The surface covered by the starting nanobody consisted of a β-strand and a neighbouring helix on an anti-sigma factor antagonist from Mycobacteriaceae.

Target sequence: MIPQRDDHTLVLQVTGDLDVLTAPTLATHLDIGLTGGPSVLIVDLTEVDFLSSAGISVLVETHRLTERADISLRVVADSPATSRPIRLMNVDEIIDLYPSMDEALRGR

Starting nanobody sequence: QVQLVESGGRLVQTGGSLRLSCAASGDIFSIDATGWFRQAPGKEREFVAAISDDGMVRYYADSVAGRFTISRDNAKNTVALQMNSLKPEDTAIYYCAAIRRLRDSSFFPYWGQGTQVTVSS

Predicted structure:
């Protein structure tokens, strides 16, 4: 029997605050999403109200995992609470940021 | 052990709506996410949607994003899938599934028996 894998995009919509208390939970759910074997993972931060360095660290680790697995990680962030701290920490040099879901779906 | 019971599957017409429900019982505090997979005749089971135990994260396959909405009611230990703008391609057996992530990054899924959704043209 030949295994059949769907080439698909997974959308992961995050809500609330991403801080030291919630970042481990986010990491768990990203790992669950990656286990499904998508070719593209979109992490939508549109409804995230606060993004700490702990949350950013989870995104960086997710990038490392997706790069190793040949999965395209795309992050939707276009707010003072999300894209600004990512850019201030120069994490946008590592992670592909998109200002909207439409642009993230199109990719590069 | 976790038990999952689906309900709500039926015949509906194209463009219609349907709400599926999944009731969880047993050792539910070990569950990280609960959601839905589906299997159409002659096809492999595919992911549809899932929601984290705290509601922080909702997962969607792109084929259903914008049409389906997943939600949870923690007081009743239920997860619901609201399916709008149904198409014949949505015809499948819908399985509730729950995922427990182990400490070492492995996980152990639990499955329901399935509920049939048929979308007629």
């Amino acid at each position: 029997m030949i295994p059949q894998r769907d080439d698909h995009t997974l959308v992961l919509q995050v809500t609330g605050d991403l801080d030291v208390l919630t970042a481990p939970t986010l990491a768990t759910h990203l790992d669950i999403g990656l286990t499904g074997g998508p070719s593209v993972l979109i992490v939508d931060l549109t409804e995230v109200d606060f993004l700490s360095s702990a949350g950013i660290s989870v995104l960086v680790e997710t990038h490392r995992l997706t790069e190793r697995a040949d999965i395209s990680l795309r992050v939707v962030a276009d707010s003072p609470a999300t894209s600004r701290p990512i850019r201030l920490m120069n994490v946008d040099e590592i992670i592909d940021l998109y200002p909207s879901m439409d642009e993230a779906l199109r990719g590069r | 052990q976790v038990q999952l019971v689906e309900s709500g599957g039926r015949l509906v017409q194209t463009g219609g709506s349907l709400r599926l429900s999944c009731a969880a019982s047993g050792d539910i505090f070990s569950i990280d996410a609960t959601g839905w997979f589906r299997q159409a005749p002659g096809k492999e089971r595919e992911f549809v949607a899932a929601i984290s135990d705290d509601g922080m994260v909702r997962y969607y396959a792109d084929s259903v994003a914008g049409r389906f909405t997943i939600s949870r009611d923690n007081a009743k230990n239920t997860v619901a899938l609201q399916m709008n703008s149904l198409k014949p391609e949505d015809t499948a057996i819908y399985y509730c599934a729950a995922i427990r992530r182990l400490r070492d990054s492995s996980f152990f899924p639990y499955w329901g028996q399935g509920t049939q959704v048929t979308v007629s043209s």

Residues are numbered sequentially along each chain, not by an antibody scheme. The structures were computed rather than measured, so every effect on binding is a prediction.

Nanobody residues M56, R58, Y60 and D62 formed backbone hydrogen bonds with T15, Q13, V11 and T9 of the target strand. In CDR2, V57 and Y59 bridged that strand and the helix, while CDR1 and CDR3 rested against the target between T28 and T35. Each round began from the best design so far, called the parent sequence.

Round 1 combined D53E+R58Y in CDR2. D53 had grazed target H29, and R58 had paired through its backbone with target Q13. The modelled interface deteriorated sharply, and the nanobody could no longer be placed reliably. Either mutation could have been responsible.

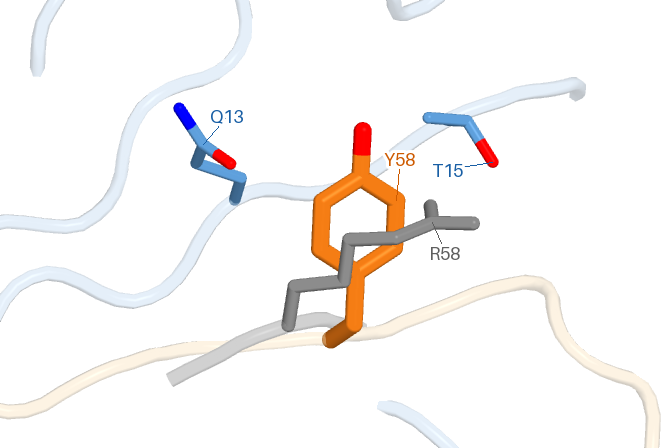
R58Y beside target Q13 and T15, with the old side chain in gray, the new one in orange and target residues in blue. Throughout, dashed lines are the polar contacts of just the one model drawn; a bond that most other predictions lack is treated as absent in the text.

Round 2 introduced M56V in CDR2, where methionine had lain against target V14, L18 and T22 and hydrogen-bonded to T15. The mutation was expected to hurt greatly. No dependable binding arrangement emerged, perhaps because short, branched valine could not reach across this largely nonpolar patch.

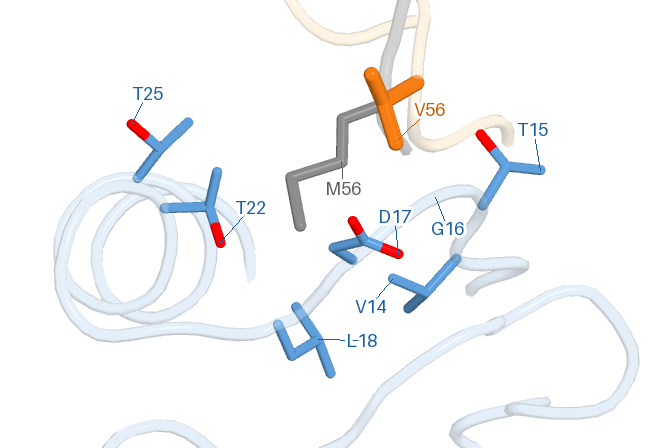
M56V laid onto the parent's pose, near target V14, T15, L18 and T22.

Round 3 replaced the same methionine, and its packing against target V14, L18 and T22, through M56D. The modelled interface deteriorated severely, leaving the nanobody's position uncertain. Aspartate probably combined too short a reach with the cost of placing a charge among hydrophobic groups.

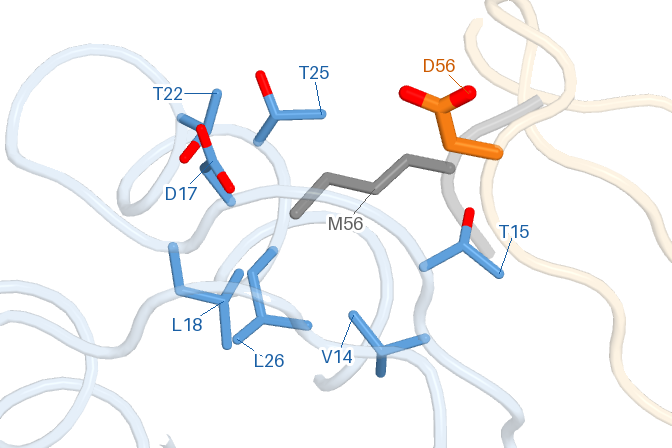
M56D laid onto the parent's pose, near target V14, L18, T22 and L26.

Round 4 made R58N alone, at the residue whose backbone had bonded to target Q13. This was expected to hurt badly, and it gave no reliable complex. The backbone bond did not explain the result, since asparagine can form it too. Arginine's length, charge or greater tendency to form a strand may have mattered.

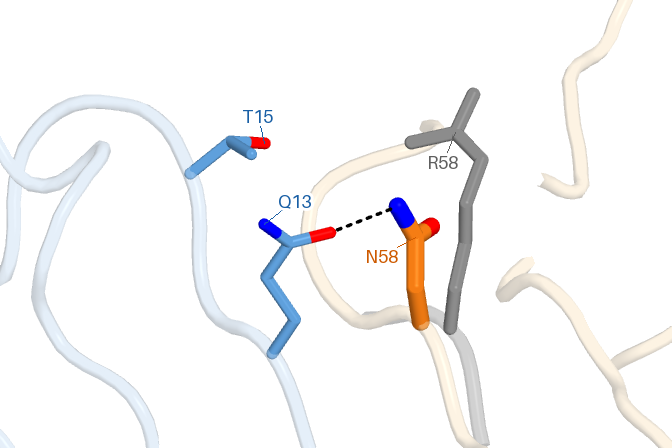
R58N beside target Q13 and T15.

Round 5 moved to CDR3 with I99E, replacing an isoleucine that had rested on target I32. The modelled interface improved, and I99E entered the parent sequence. Glutamate only brushed target M1 and I2, but contacts changed elsewhere. Binder D54 gained a hydrogen bond to target H29, and M56 exchanged target V14 for L26 and H29. Binder F47 and S52 lost their packing on target L10 and H29, respectively. The benefit may have come from this resettling, or from bringing a negative charge toward the target's amino terminus.

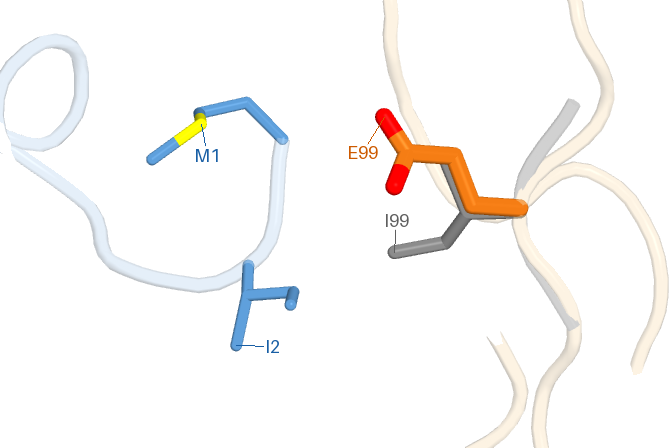
I99E near target M1 and I2, with the old binder laid onto the new pose.

Round 6 changed adjacent CDR3 aromatics with F107R+F108I. In the parent, F107 had skimmed target M1, while F108 had packed against M1 and I2. The pair was expected to help and was carried forward. R107 lightly met target I32, I108 had no lasting contact, and binder M56 regained target V14 while losing T22. The reduced CDR3 packing did not explain the gain, and neither mutation could be credited alone.

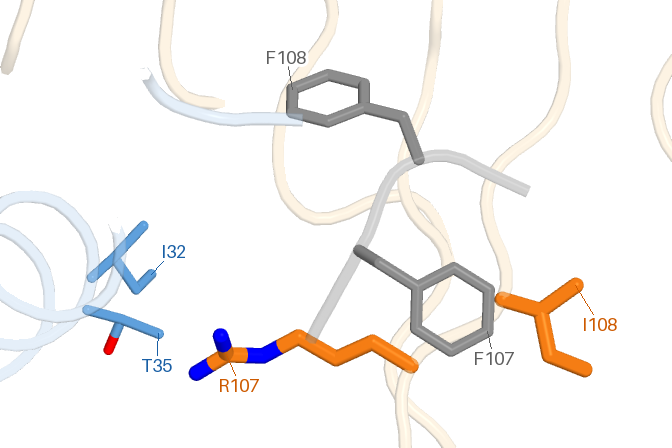
F107R+F108I near target I32 and T35, with the old binder laid onto the new pose.

Round 7 tested E99W, at a glutamate that by then lay against target M1. The modelled interface deteriorated. Tryptophan covered target M1, I2 and P3 and hydrogen-bonded to the M1 backbone, but binder D54 and M56 lost their contacts with target H29, although M56 recovered T22. Because glutamate had also outperformed isoleucine, this position seemed to prefer an acidic side chain to hydrophobic bulk.

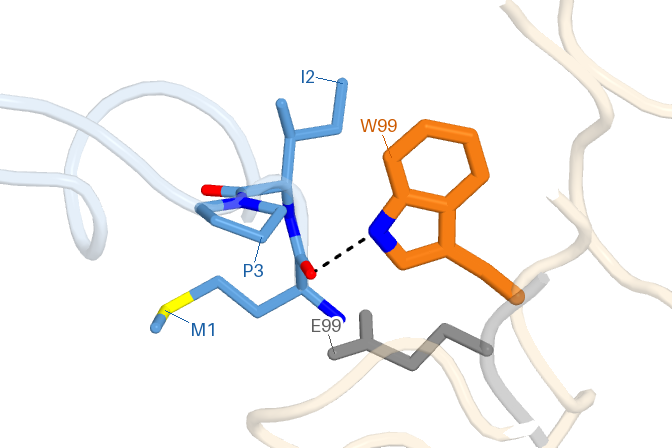
E99W beside target M1, I2 and P3.

Round 8 introduced G35T in CDR1, where glycine had made no persistent contact with the target. The change was expected to hurt considerably. Threonine made no such contact either, so the interface offered no direct explanation. The added side chain may have crowded the nanobody's own structure.

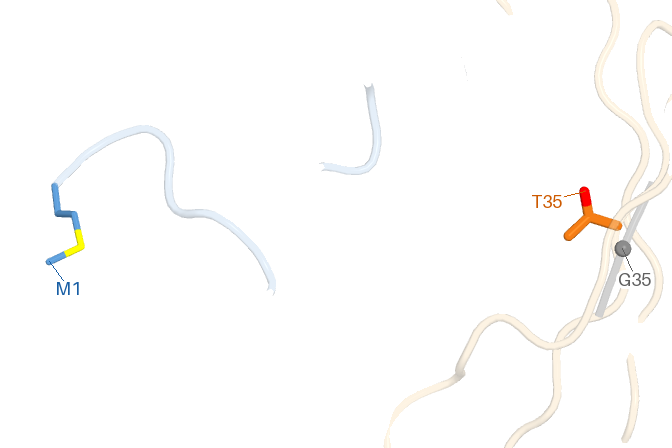
G35T shown with target M1.

Round 9 made A33L, also in CDR1, at an alanine that had only just reached target M1. The modelled interface improved, and leucine joined the parent sequence. L33 packed against target I2, plausibly because its longer hydrophobic side chain spanned a gap that alanine left open. Binder M56 moved from target L26 and H29 to L18 and T22, and binder Y59 gained a hydrogen bond to target H29 as D54 lost its own.

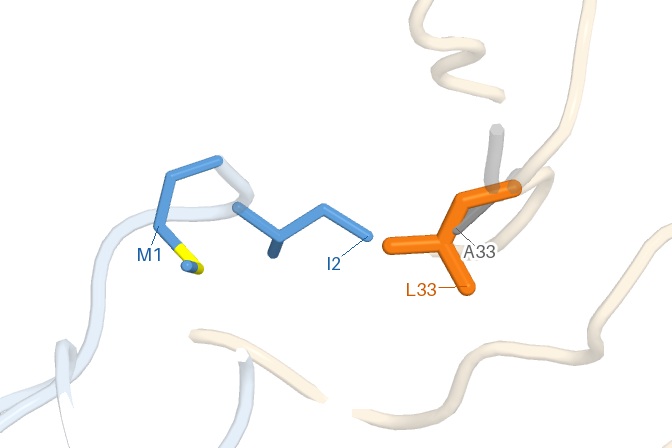
A33L beside target M1 and I2.

Round 10 placed G55D in CDR2, where glycine had lightly touched target T15. The modelled interface was about as good as before, and the parent was retained. Binder D55 and M56 gained backbone-mediated hydrogen bonds with target T15, and D54 bonded to H29. However, R58 lost its bond to target T15, Y59 lost a bond to H29, and M56 traded L18 for L26. These changes may have cancelled out.

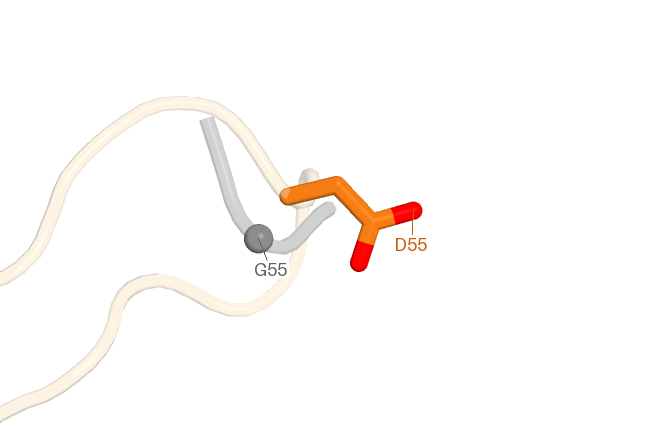
G55D, with no target residue close enough to be drawn.

Round 11 tried G55H at the same glycine next to target T15. It was expected neither to help nor to hurt, and was not kept. Histidine also merely grazed T15, while binder M56 shifted from target V14 and L18 toward L26 and H29. Tolerance of both aspartate and histidine suggested that a side chain here faced mostly solvent.

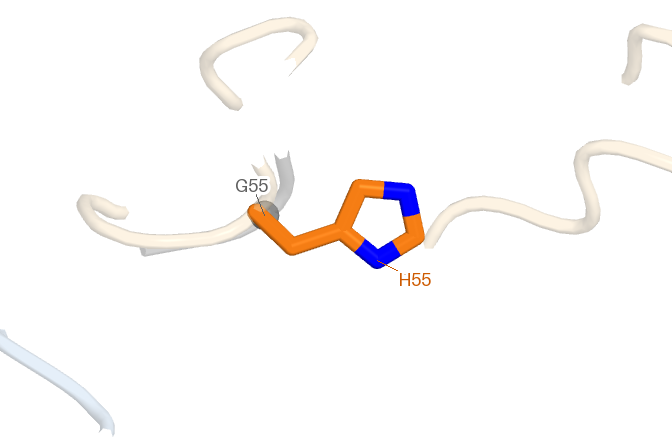
G55H, with no target residue near enough to appear.

Round 12 combined G55E+Y59R. G55 had skimmed target T15, whereas Y59 had packed against target L10, L12 and H29 and hydrogen-bonded to the backbone and side chain of H29. The modelled interface deteriorated greatly. The nanobody shifted, E55 brushed target Q13, and R59 bonded to target H8 and lay against H8 and L10. Binder M56 lost target V14, L18 and its backbone pairing with T15. Given the tolerance at position 55, losing the aromatic bridge between strand and helix was the likelier cause.

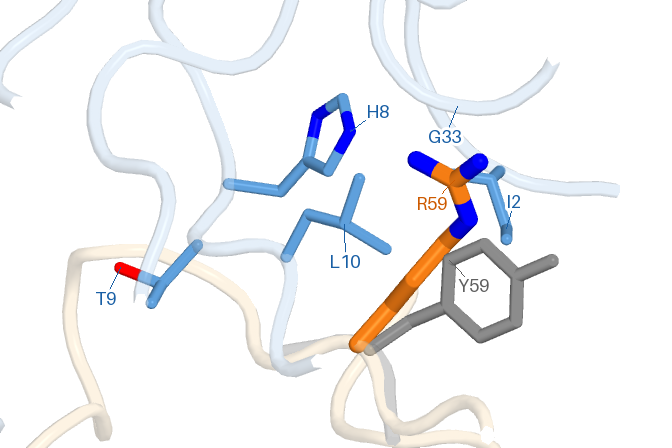
Y59R near target H8, T9 and L10, with the old binder laid onto the new pose.

Round 13 shortened two CDR2 side chains with S52A+Y59G. Both had contacted target H29, and Y59 had also covered L10 and L12. Together they were expected to hurt severely, and no trustworthy placement was found. Glycine removed the tyrosine's ring and hydroxyl and probably loosened the backbone, although a contribution from S52A could not be excluded.

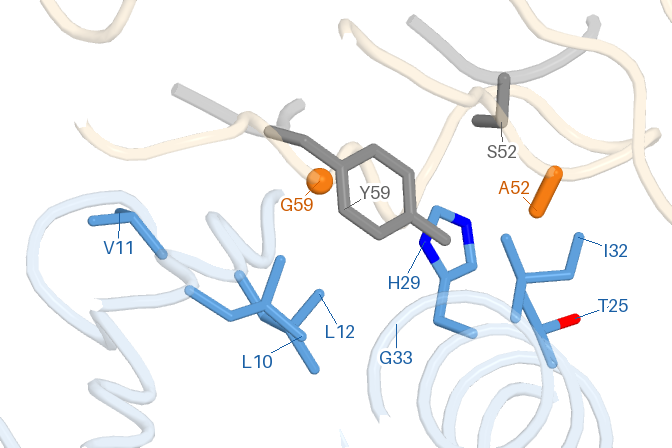
S52A+Y59G near target L10, L12, H29 and I32.

Round 14 applied M56V to the current parent, in which methionine spanned target V14, L18, T22 and T25 and paired with the T15 backbone. The modelled interface again deteriorated steeply. Valine kept the backbone bond but none of that packing, suggesting that strand pairing could not substitute for side-chain reach.

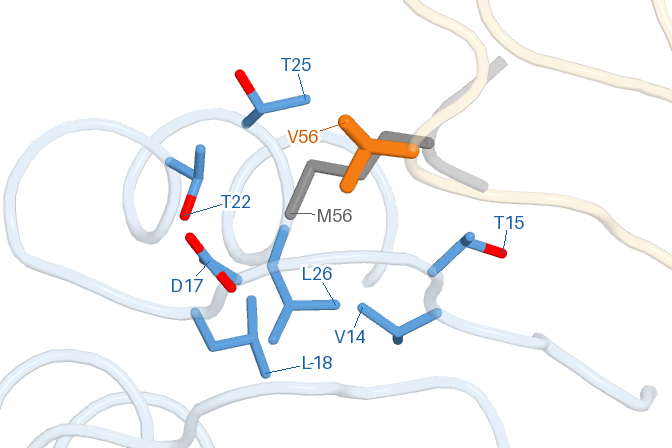
M56V beside target V14, T15, L18, T22 and T25.

Round 15 made V57L, enlarging a CDR2 valine that had sat against target L12 and H29. The mutation was expected to hurt substantially. Leucine kept those neighbours and also reached target V14, T25 and L26. Binder M56 gained a bond to target T15 but lost T25, and R58 lost its bond to T15. Despite touching more of the target, leucine may have overfilled the space between strand and helix.

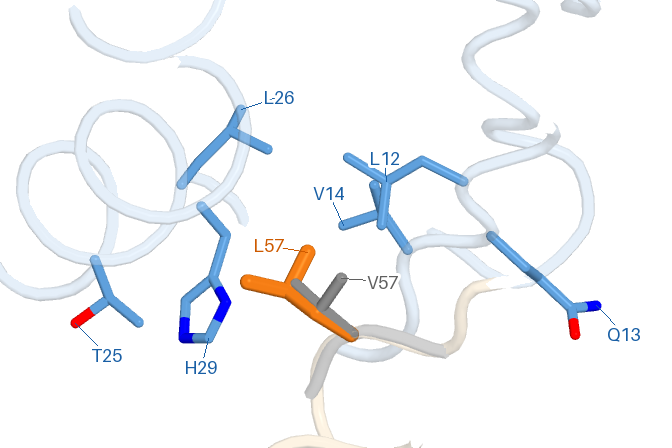
V57L among target L12, V14, T25, L26 and H29.

Round 16 exchanged arginines for lysines with R58K+R107K. R58 had paired with the backbone of target Q13 and hydrogen-bonded to T15, while R107 had brushed target I32. The modelled interface held roughly steady, and the parent stayed in place. K58 kept the Q13 pairing without the T15 bond, and binder D62 lost its backbone bond to target T9. Set beside the asparagine and tyrosine variants, this suggested that a long, positive side chain at 58 mattered more than the bond to T15.

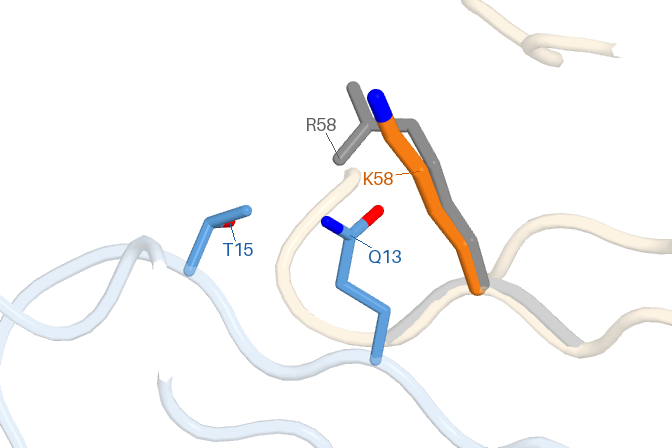
R58K beside target Q13 and T15.

Round 17 introduced M56W+V57I. M56 had covered target V14, L18, T22 and T25, and V57 had met L12 and H29. The combination was expected to hurt greatly. Tryptophan added packing on target T15 and L26 and further hydrogen bonding to T15, while isoleucine added V14. However, binder R58 and D62 lost their bonds to target T15 and T9. Extra bulk may have strained the strand pairing, though the two mutations were not tested separately.

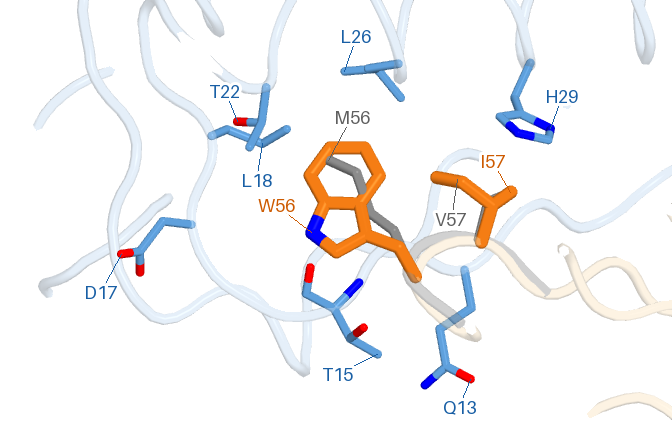
M56W+V57I near target T15, L18, T22, L26 and H29.

Round 18 paired D53S+E99W. D53 had lacked a stable target contact, whereas E99 had packed against target M1 and bonded to its backbone. The modelled interface deteriorated markedly. The nanobody moved, neither new residue held a target contact, and binder F47 and M56 lost target I2 and L18, respectively. Round 7 made tryptophan a plausible cause, but the larger loss here could also have reflected D53S or the changed parent.

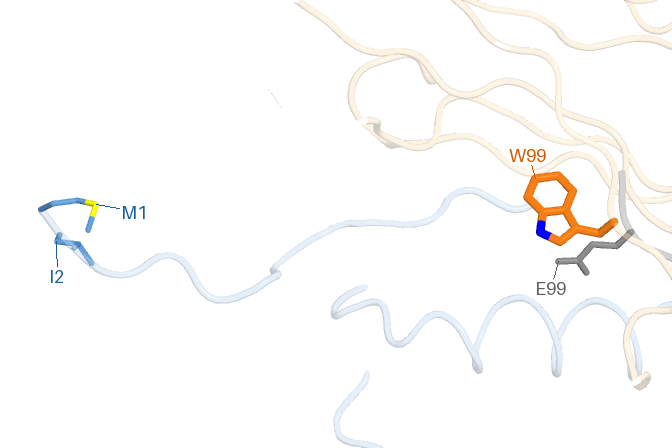
E99W shown with target M1 and I2.

Round 19 tested R107S in CDR3, where arginine had made only glancing contact with target I32. It was expected to make little difference and was not adopted. Serine had no sustained target contact, and binder M56 exchanged target L18 for L26. Position 107 therefore appeared to need neither length nor positive charge.

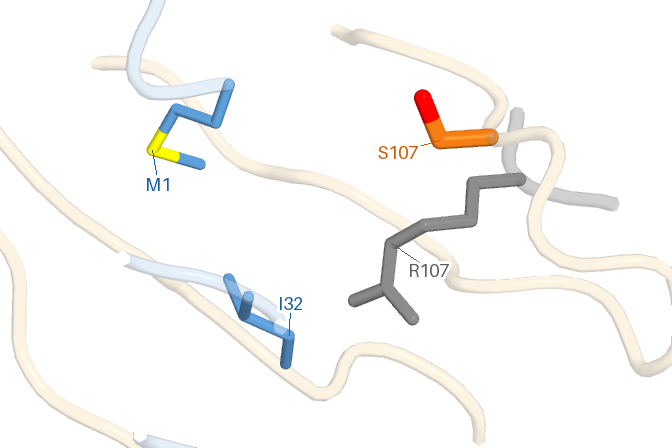
R107S shown with target M1 and I32.

The best design overall carried A33L+I99E+F107R+F108I. Its modelled interface was greatly improved over the starting one and was predicted with confidence.

Final nanobody sequence: QVQLVESGGRLVQTGGSLRLSCAASGDIFSIDLTGWFRQAPGKEREFVAAISDDGMVRYYADSVAGRFTISRDNAKNTVALQMNSLKPEDTAIYYCAAERRLRDSSRIPYWGQGTQVTVSS

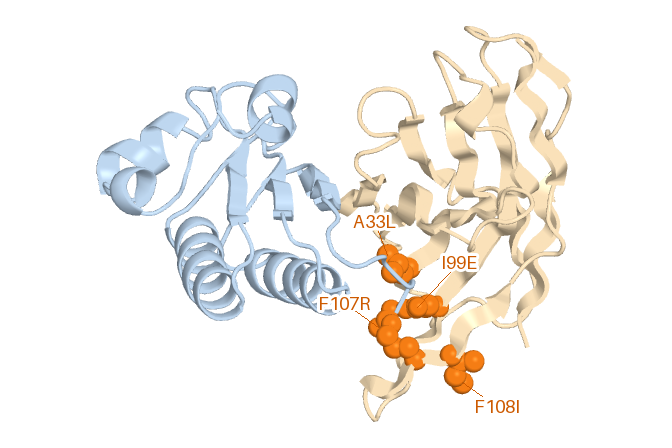
The whole final complex, with the target in pale blue, the binder in pale orange and the side chains that differ from the start as orange spheres.

For this target, the predictions favour a binder that pairs its backbone with the T9 to T15 strand through positions 56, 58, 60 and 62, and fits side chains between that strand and the helix. They favour long, flexible, nonpolar methionine at 56, compact valine at 57, arginine or lysine at 58, and tyrosine at 59 to cover target L10 and L12 while bonding to H29. At the target's amino terminus, they favour hydrophobic leucine at binder position 33 against I2 and acidic glutamate at 99 against M1. Binder positions 55 and 107 appear to accept varied polar residues, and replacing the phenylalanines at 107 and 108 is supported only as a pair.

The binder changes to avoid, on these predictions, are short side chains at 56, asparagine at 58, loss of the tyrosine at 59, threonine in place of G35, tryptophan at 99 and extra bulk around 56 and 57, even when the larger residues touch more of the target.